The target is the catalytic subunit of an archaeal molybdopterin synthase: MIRVSNEDFNIDVETKALLKNHPEIGGLVNFVGVVRNVGYNKGVEKEAEFIEFECYEQMASKKLEELKNRAIEKFNIIDATLIHRIGTLKVGDNIVLIVVGAKHRKEAFLACEYLIDSLKEEVPIWKKEFSKDGSYWVEQH

The starting design is a 66-residue minibinder: RVLTVKDFRETGREQIGENRLRIRFTAPSGEVRYADLFVTPSDAPEMIRDIAEHGLDFQLRAAAAQ

Predicted starting complex, target first:
């Protein structure tokens, strides 16, 4: 399942949904990206306050779907869920969830790492990081 | 005066990597901005332009806030 939304996600709900659809899954891996209390502004570490994420939602969803399908073919996994939040997120908030279901653990780990790395490179999502000193920095994927 | 996407026109495209496309935008003043995209053969030309314009818009809004 692919979702780009301002709504938070529930890891347990999404994990159980993937398992319910695929009883042949023997290995499942979750990755959760969260907002850290620090970020780098032009190479300088600063205490973070919040992050704003933007995307062109239809295109981001299309790119996520293509990425999921490519990972299924490349690693021979059963299925994956990719969810990215948009809007204003605070320290400790969920950003991204990847759930990979596979027959065995090795391809699940490999596909999960591939998916998060490829998501950051390929999906048109932009972020604007705000530091507590009032400065901010923008970063393109 | 703050520039917006409408003040720019596309003035070039360059393949800068296997799946990386750089789109050049130029304002009447001669100011140049770039949007770098991940693209595949299945991407429609309209989609590529829409993503590039969104990236330009984001850059311009970030610059205006500074």
């Amino acid at each position: 399942m692919i979702r780009v939304s301002n709504e938070d996600f529930n890891i347990d709900v999404e994990t159980k949904a993937l398992l319910k659809n695929h009883p042949e899954i023997g290995g499942l891996v979750n990755f959760v990206g969260v907002v850290r209390n620090v970020g780098y502004n032009k190479g300088v570490e600063k205490e973070a306050e919040f992050i704003e994420f933007e995307c062109y939602e239809q295109m981001a969803s299309k790119k996520l779907e293509e990425l999921k399908n490519r990972a299924i073919e490349k690693f021979n996994i059963i299925d994956a869920t990719l969810i990215h939040r948009i809007g204003t997120l605070k320290v400790g908030d969920n950003i991204v969830l990847i759930v990979v279901g596979a027959k065995h653990r090795k391809e699940a780990f490999l596909a999960c790492e591939y998916l998060i790395d490829s998501l950051k490179e390929e999906v048109p999502i932009w972020k604007k990081e705000f530091s507590k000193d009032g400065s901010y920095w923008v970063e393109q994927h | 005066r703050v520039l917006t996407v409408k003040d720019f026109r596309e003035t070039g495209r360059e393949q800068i990597g296997e799946n990386r496309l750089r789109i050049r935008f130029t304002a009447p003043s001669g100011e140049v901005r770039y949007a770098d995209l991940f693209v595949t053969p299945s991407d429609a030309p309209e989609m590529i332009r829409d993503i590039a314009e969104h990236g330009l818009d984001f850059q311009l809004r970030a610059a205006a806030a500074q």

The target site has a nonpolar patch formed by Tyr56, Met59, Pro124 and Trp126. Nearby are the charged helical residues Lys62, Lys63, Glu66, Glu121 and Glu122, and strands bearing Glu54, Lys128, Tyr136 and Val138. The binder meets this surface with a helix, a loop and two strands. All structures and binding effects here are computed, and would need experiments to confirm them.

## Trial 1: I51W

After I51W in its helix, does the binder hold the target more or less avidly?

Result: Much more avidly, by prediction, and this variant becomes the current lead. Ile51 touches only the target's Met59, whereas Trp51 also reaches Tyr56, Lys63, Pro124 and Trp126. The broad indole ring probably covers nonpolar surface that isoleucine leaves open.

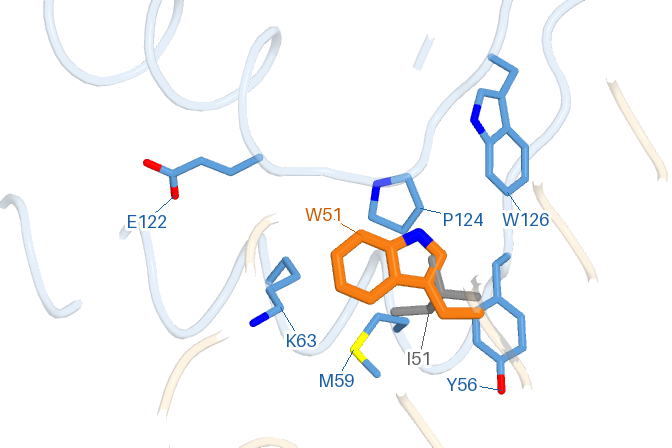
I51W, with the old side chain gray, the new one orange, and target residues including Tyr56, Met59 and Trp126 blue. Each close-up shows one of several predicted models, with close polar atoms joined by dashes; the description keeps to bonds found in a majority of the models.

## Trial 2: F38R/W51Y

Should F38R/W51Y go forward into affinity maturation?

Result: No; it is predicted to undermine binding severely. In the current lead, the binder's strand residue Phe38 rests against target Glu122 and makes a backbone hydrogen bond to Lys63. Arginine replaces that ring with a charge, while tyrosine shrinks the ring at 51. The variant cannot be placed reliably, so its contacts are unknown.

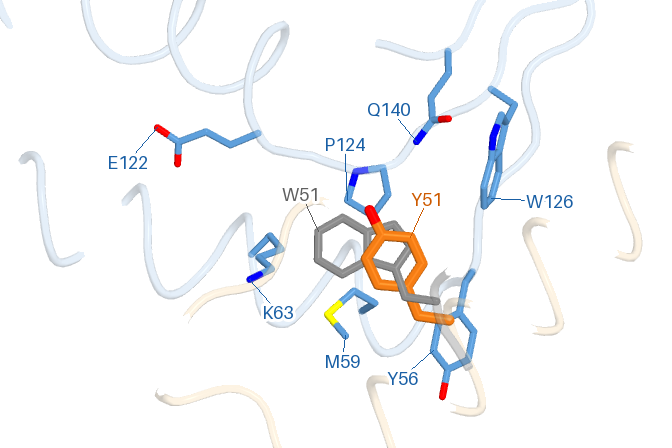
W51Y, with target Tyr56, Met59, Pro124 and Trp126.

## Trial 3: R20Y/R61L

Should the R20Y/R61L variant bind worse than the current lead?

Result: Yes, far worse in the prediction. The binder's Arg20, on a strand, forms a salt bridge with target Glu121, and its helical Arg61 forms one with target Glu54. Neutral replacements cannot supply those charge pairs, which may be why no dependable complex emerges.

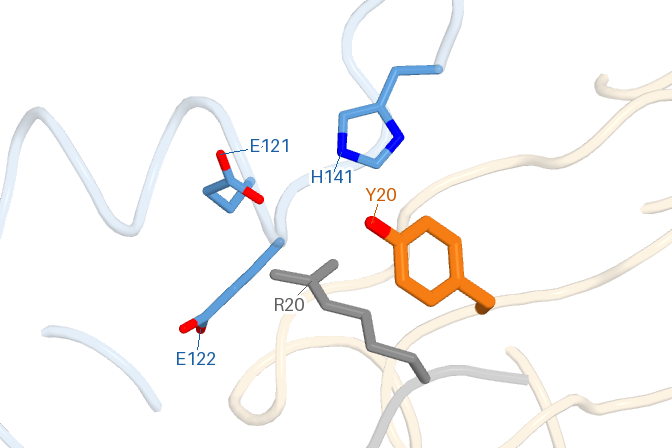
R20Y laid onto the earlier pose, beside target Glu121, Glu122 and His141.

## Trial 4: F38I

Say we put F38I into the binder. Gain, loss, or no real change?

Result: A large predicted loss. Isoleucine is still hydrophobic, yet the binder's placement becomes uncertain. A flat ring may suit the surface by target Glu122 better than a branched chain does.

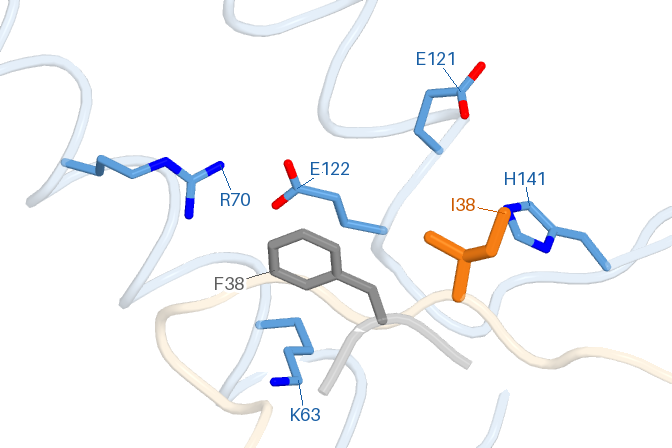
F38I laid onto the earlier pose, near target Lys63, Arg70 and Glu122.

## Trial 5: R20Y/D43W

Which binds more tightly, the R20Y/D43W variant or the current lead?

Result: The current lead, by a wide computed margin. The binder's Tyr20 hydrogen-bonds to target Glu121, but the salt bridge is gone. In the binder's loop, Asp43 pairs with target Lys62 and Lys63, whereas Trp43 lies against Met59 and Pro124. The binder shifts, and its Ser42 loses hydrogen bonds to target Lys62 and Glu66. The new packing apparently cannot repay these polar losses.

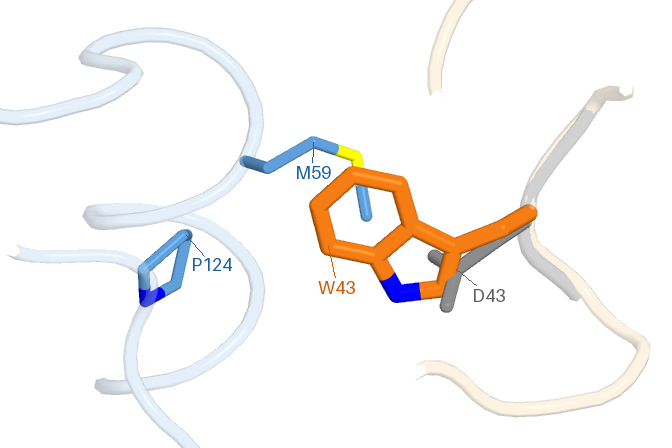
D43W with target Met59 and Pro124, the old binder laid onto the new pose.

## Trial 6: D50I/W51M

After D50I/W51M, is binding more or less avid?

Result: Far less avid, the prediction says. Isoleucine cannot make the hydrogen bond that the binder's Asp50 forms with target Tyr56, and flexible methionine lacks the broad face of Trp51. Either could matter, and there is no trustworthy arrangement to inspect.

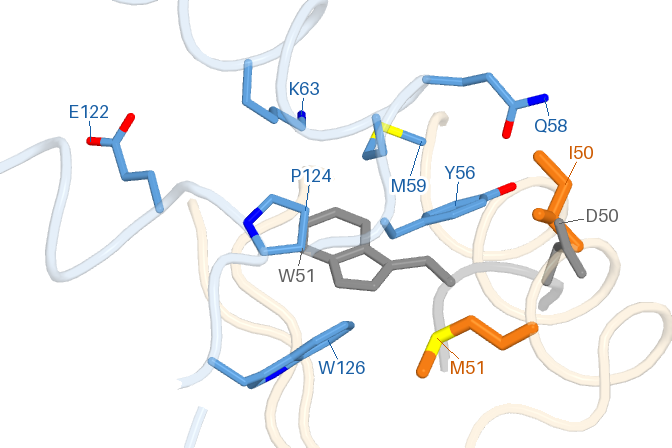
D50I/W51M laid onto the earlier pose, with target Tyr56, Met59 and Trp126.

## Trial 7: R20I/F38A

Does R20I/F38A belong in the next round?

Result: No; modelled binding falls steeply. The binder's Ile20 has no lasting contact with the target, so the link to Glu121 disappears. Ala38 keeps the backbone hydrogen bond to target Lys63 and still touches Glu122, though it offers much less surface. The missing charge and the missing ring may both contribute.

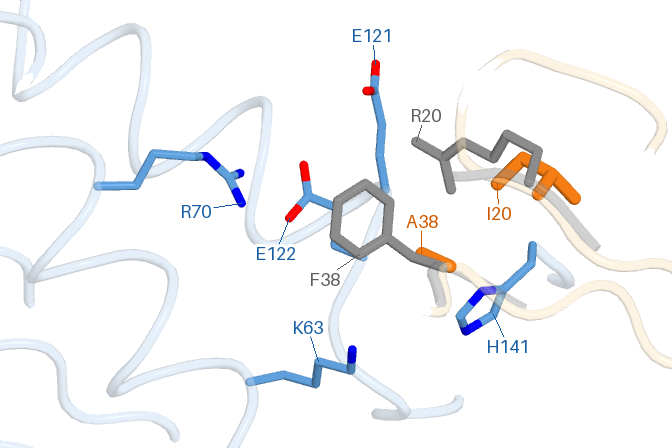
R20I/F38A, with target Lys63, Glu121 and Glu122.

## Trial 8: F38R

Would you expect F38R alone to bind worse than the current lead?

Result: Yes, it is predicted to be far worse, even with the binder's Trp51 intact. Arginine might seem a natural partner for target Glu122, but no reliable docking results. Repulsion from the target's nearby Lys63 and Arg70 could add to the cost of losing the ring.

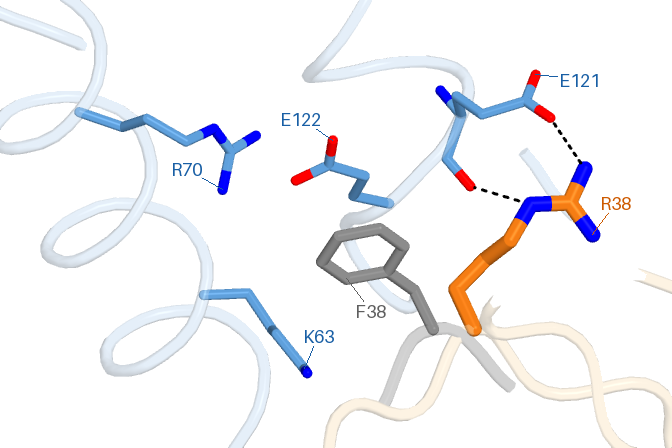
F38R, with target Lys63, Arg70, Glu121 and Glu122.

## Trial 9: F38Y/A65L

Suppose we introduce F38Y/A65L. Gain, loss, or no real change?

Result: No real change in predicted binding, so the current lead stays. The binder's Tyr38 keeps the contacts of phenylalanine, leans on target Lys63 and hydrogen-bonds to Arg70. At the helix end, Leu65 touches target Lys128 and Tyr136 but lacks alanine's backbone hydrogen bond to Tyr136. Gains and losses may cancel.

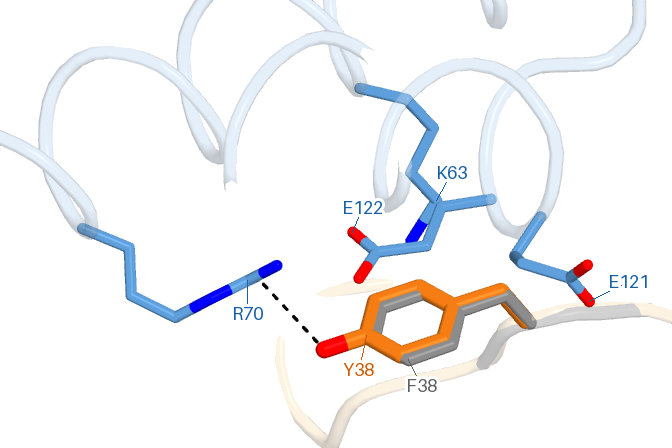
F38Y, with target Lys63, Arg70 and Glu122.

## Trial 10: H54M/R61Y

Compare H54M/R61Y with the current lead: which binds more tightly?

Result: The current lead is expected to, by far. In the binder's helix, His54 touches target Tyr56, and Met54 adds Cys55 and Trp126. Tyr61 settles against target Lys128 and Tyr136 but gives up the salt bridge to Glu54, while the binder's Ala62 loses its backbone hydrogen bond to Tyr136. Those polar links seem worth more than the added packing.

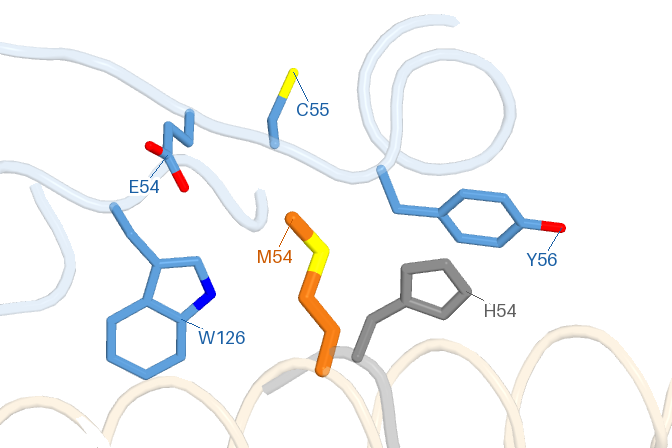
H54M, with target Glu54, Cys55, Tyr56 and Trp126.

## Trial 11: D43P

With D43P, does the binder hold on more or less avidly?

Result: Much less avidly, as modelled, and with no well-defined placement. Proline removes the carboxylate that pairs with target Lys62 and Lys63, and it may also distort the binder's loop.

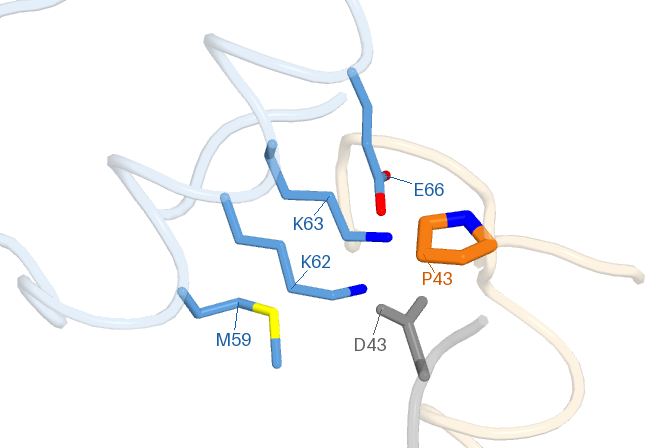
D43P laid onto the earlier pose, near target Lys62, Lys63 and Glu66.

## Trial 12: F38E/D50H

Should F38E/D50H be carried forward?

Result: No; predicted binding drops sharply. Glutamate replaces the binder's Phe38 ring with a negative charge near target Glu122, and histidine changes a hydrogen-bond partner of target Tyr56. Charge repulsion is plausible, but the complex is too uncertain to show it.

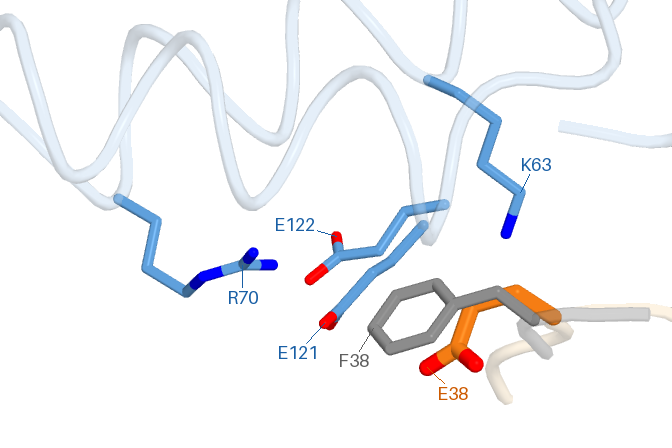
F38E, with target Lys63, Arg70, Glu121 and Glu122.

## Trial 13: G55D/A62N

Should the G55D/A62N variant bind worse than the current lead?

Result: No, it is predicted to bind better, and it becomes the current lead. In the binder's helix, Gly55 only grazes target Trp126, whereas Asp55 lies against it and forms a hydrogen bond. Asn62 keeps alanine's contact with target Val138, touches Tyr136 without the earlier backbone bond, and hydrogen-bonds to Lys128. Both small residues apparently leave room for polar side chains, though neither substitution can be credited alone.

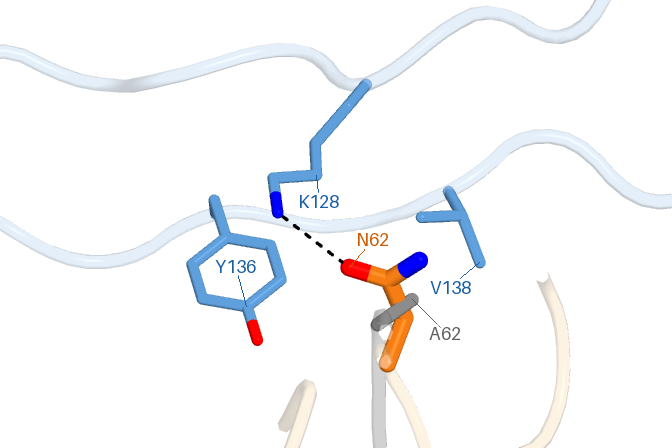
A62N, with target Lys128, Tyr136 and Val138.

## Trial 14: D43L/F58L

Say we build in D43L/F58L. Gain, loss, or no real change?

Result: A heavy computed loss, with no credible bound arrangement. Leucine at binder position 43 cannot form salt bridges with the target's lysines. At 58 it replaces a helix ring that rests on target Glu54, Trp126 and Val138. Either change could be responsible.

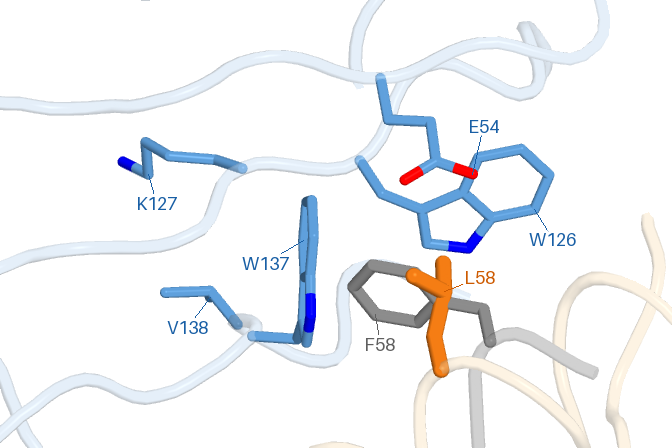
F58L, with target Glu54, Trp126 and Val138.

## Trial 15: H54A/D55N

Between H54A/D55N and the current lead, which binds more tightly?

Result: The current lead, according to the prediction. The binder's Ala54 keeps histidine's contact with target Tyr56 but loses Trp126, and Asn55 bonds to target Gln140 instead of Trp126. The binder's Trp51 also leaves Trp126, suggesting that a looser hold on this ring outweighs the new contacts.

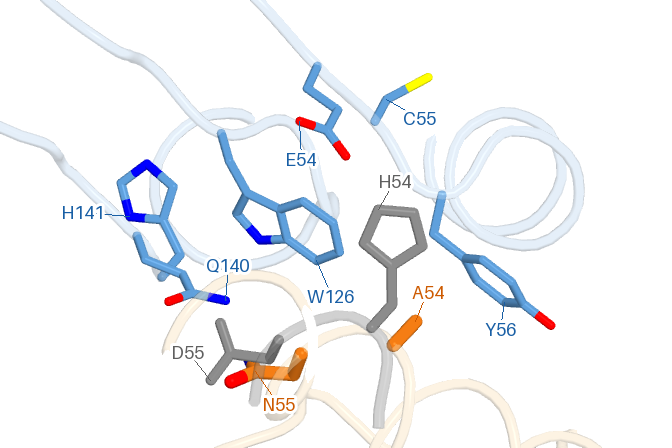
H54A/D55N, with target Tyr56, Trp126 and Gln140.

## Trial 16: D50T/H54Y

After D50T/H54Y, is the target bound more or less avidly?

Result: More avidly, by computation, making this the current lead. The binder's Thr50 still touches target Tyr56, and Tyr54 meets Tyr56 and Trp126 as histidine does. Further along, the binder's Phe58 gains contact with target Lys128, and its Asn62 hydrogen-bonds to target Tyr136. The larger ring may seat the helix better, but the contacts at the substituted positions do not explain the gain.

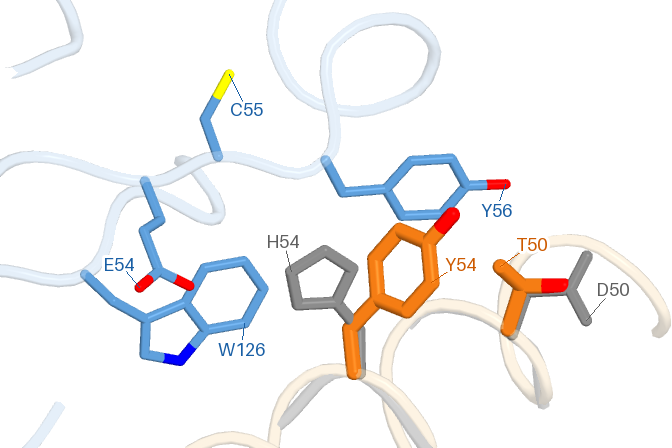
D50T/H54Y, with target Glu54, Tyr56 and Trp126.

## Trial 17: Y54S/R61L

Should Y54S/R61L go into affinity maturation?

Result: No; it is expected to weaken binding greatly. The binder's Ser54 touches target Trp126 but no longer Tyr56, and Leu61 trades the salt bridge with target Glu54 for a glancing contact with Tyr136. New hydrogen bonds elsewhere apparently fail to compensate.

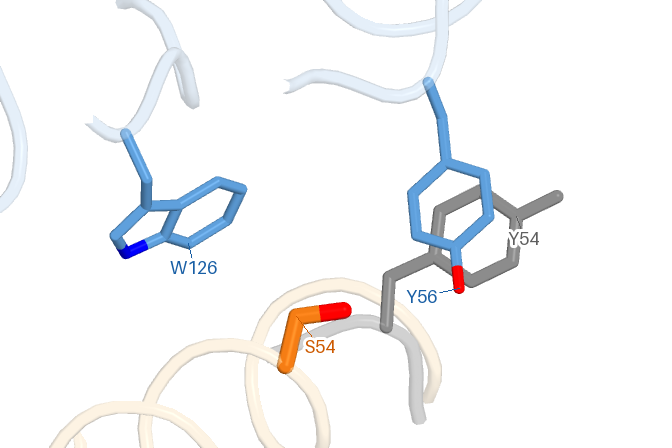
Y54S, with target Tyr56 and Trp126.

## What the target wants

The best design comes from trial 16, carries D50T/I51W/H54Y/G55D/A62N, and is predicted to bind far better than the start: RVLTVKDFRETGREQIGENRLRIRFTAPSGEVRYADLFVTPSDAPEMIRTWAEYDLDFQLRNAAAQ

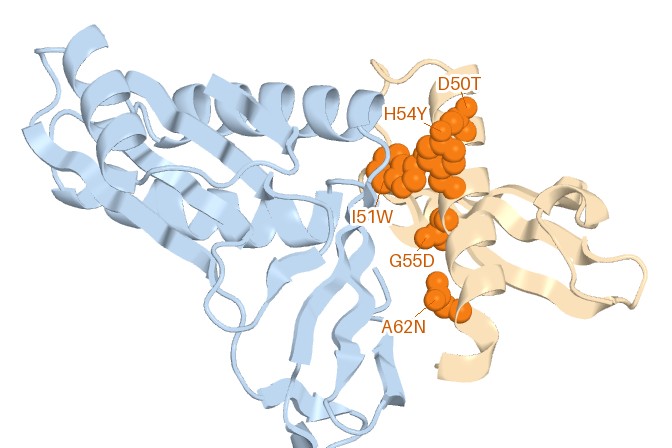
The final complex, with the target pale blue, the binder pale orange, and side chains that differ from the start as orange spheres.

The predictions favor a binder helix that lays aromatic rings across the target's Tyr56, Met59 and Trp126. Tryptophan at binder position 51 is the best-supported gain, because it is tested alone. Tyr54 and Phe58 extend that face, with Thr50 beside it, while Asp55 and Asn62 supply hydrogen bonds to target Trp126, Lys128 and Tyr136. The evidence for these other positions comes from paired substitutions.

Around this patch, the predictions favor complementary charges: binder Arg20 near target Glu121, Asp43 against target Lys62 and Lys63, and Arg61 against target Glu54. Every variant that removes one fares far worse, although only Asp43 is replaced on its own. Binder position 38 appears to need an aromatic ring, either phenylalanine or tyrosine.

The changes to avoid, on these predictions, are charged or aliphatic residues at binder position 38, smaller side chains in place of the helix's rings, and trading a salt bridge for extra hydrophobic contact.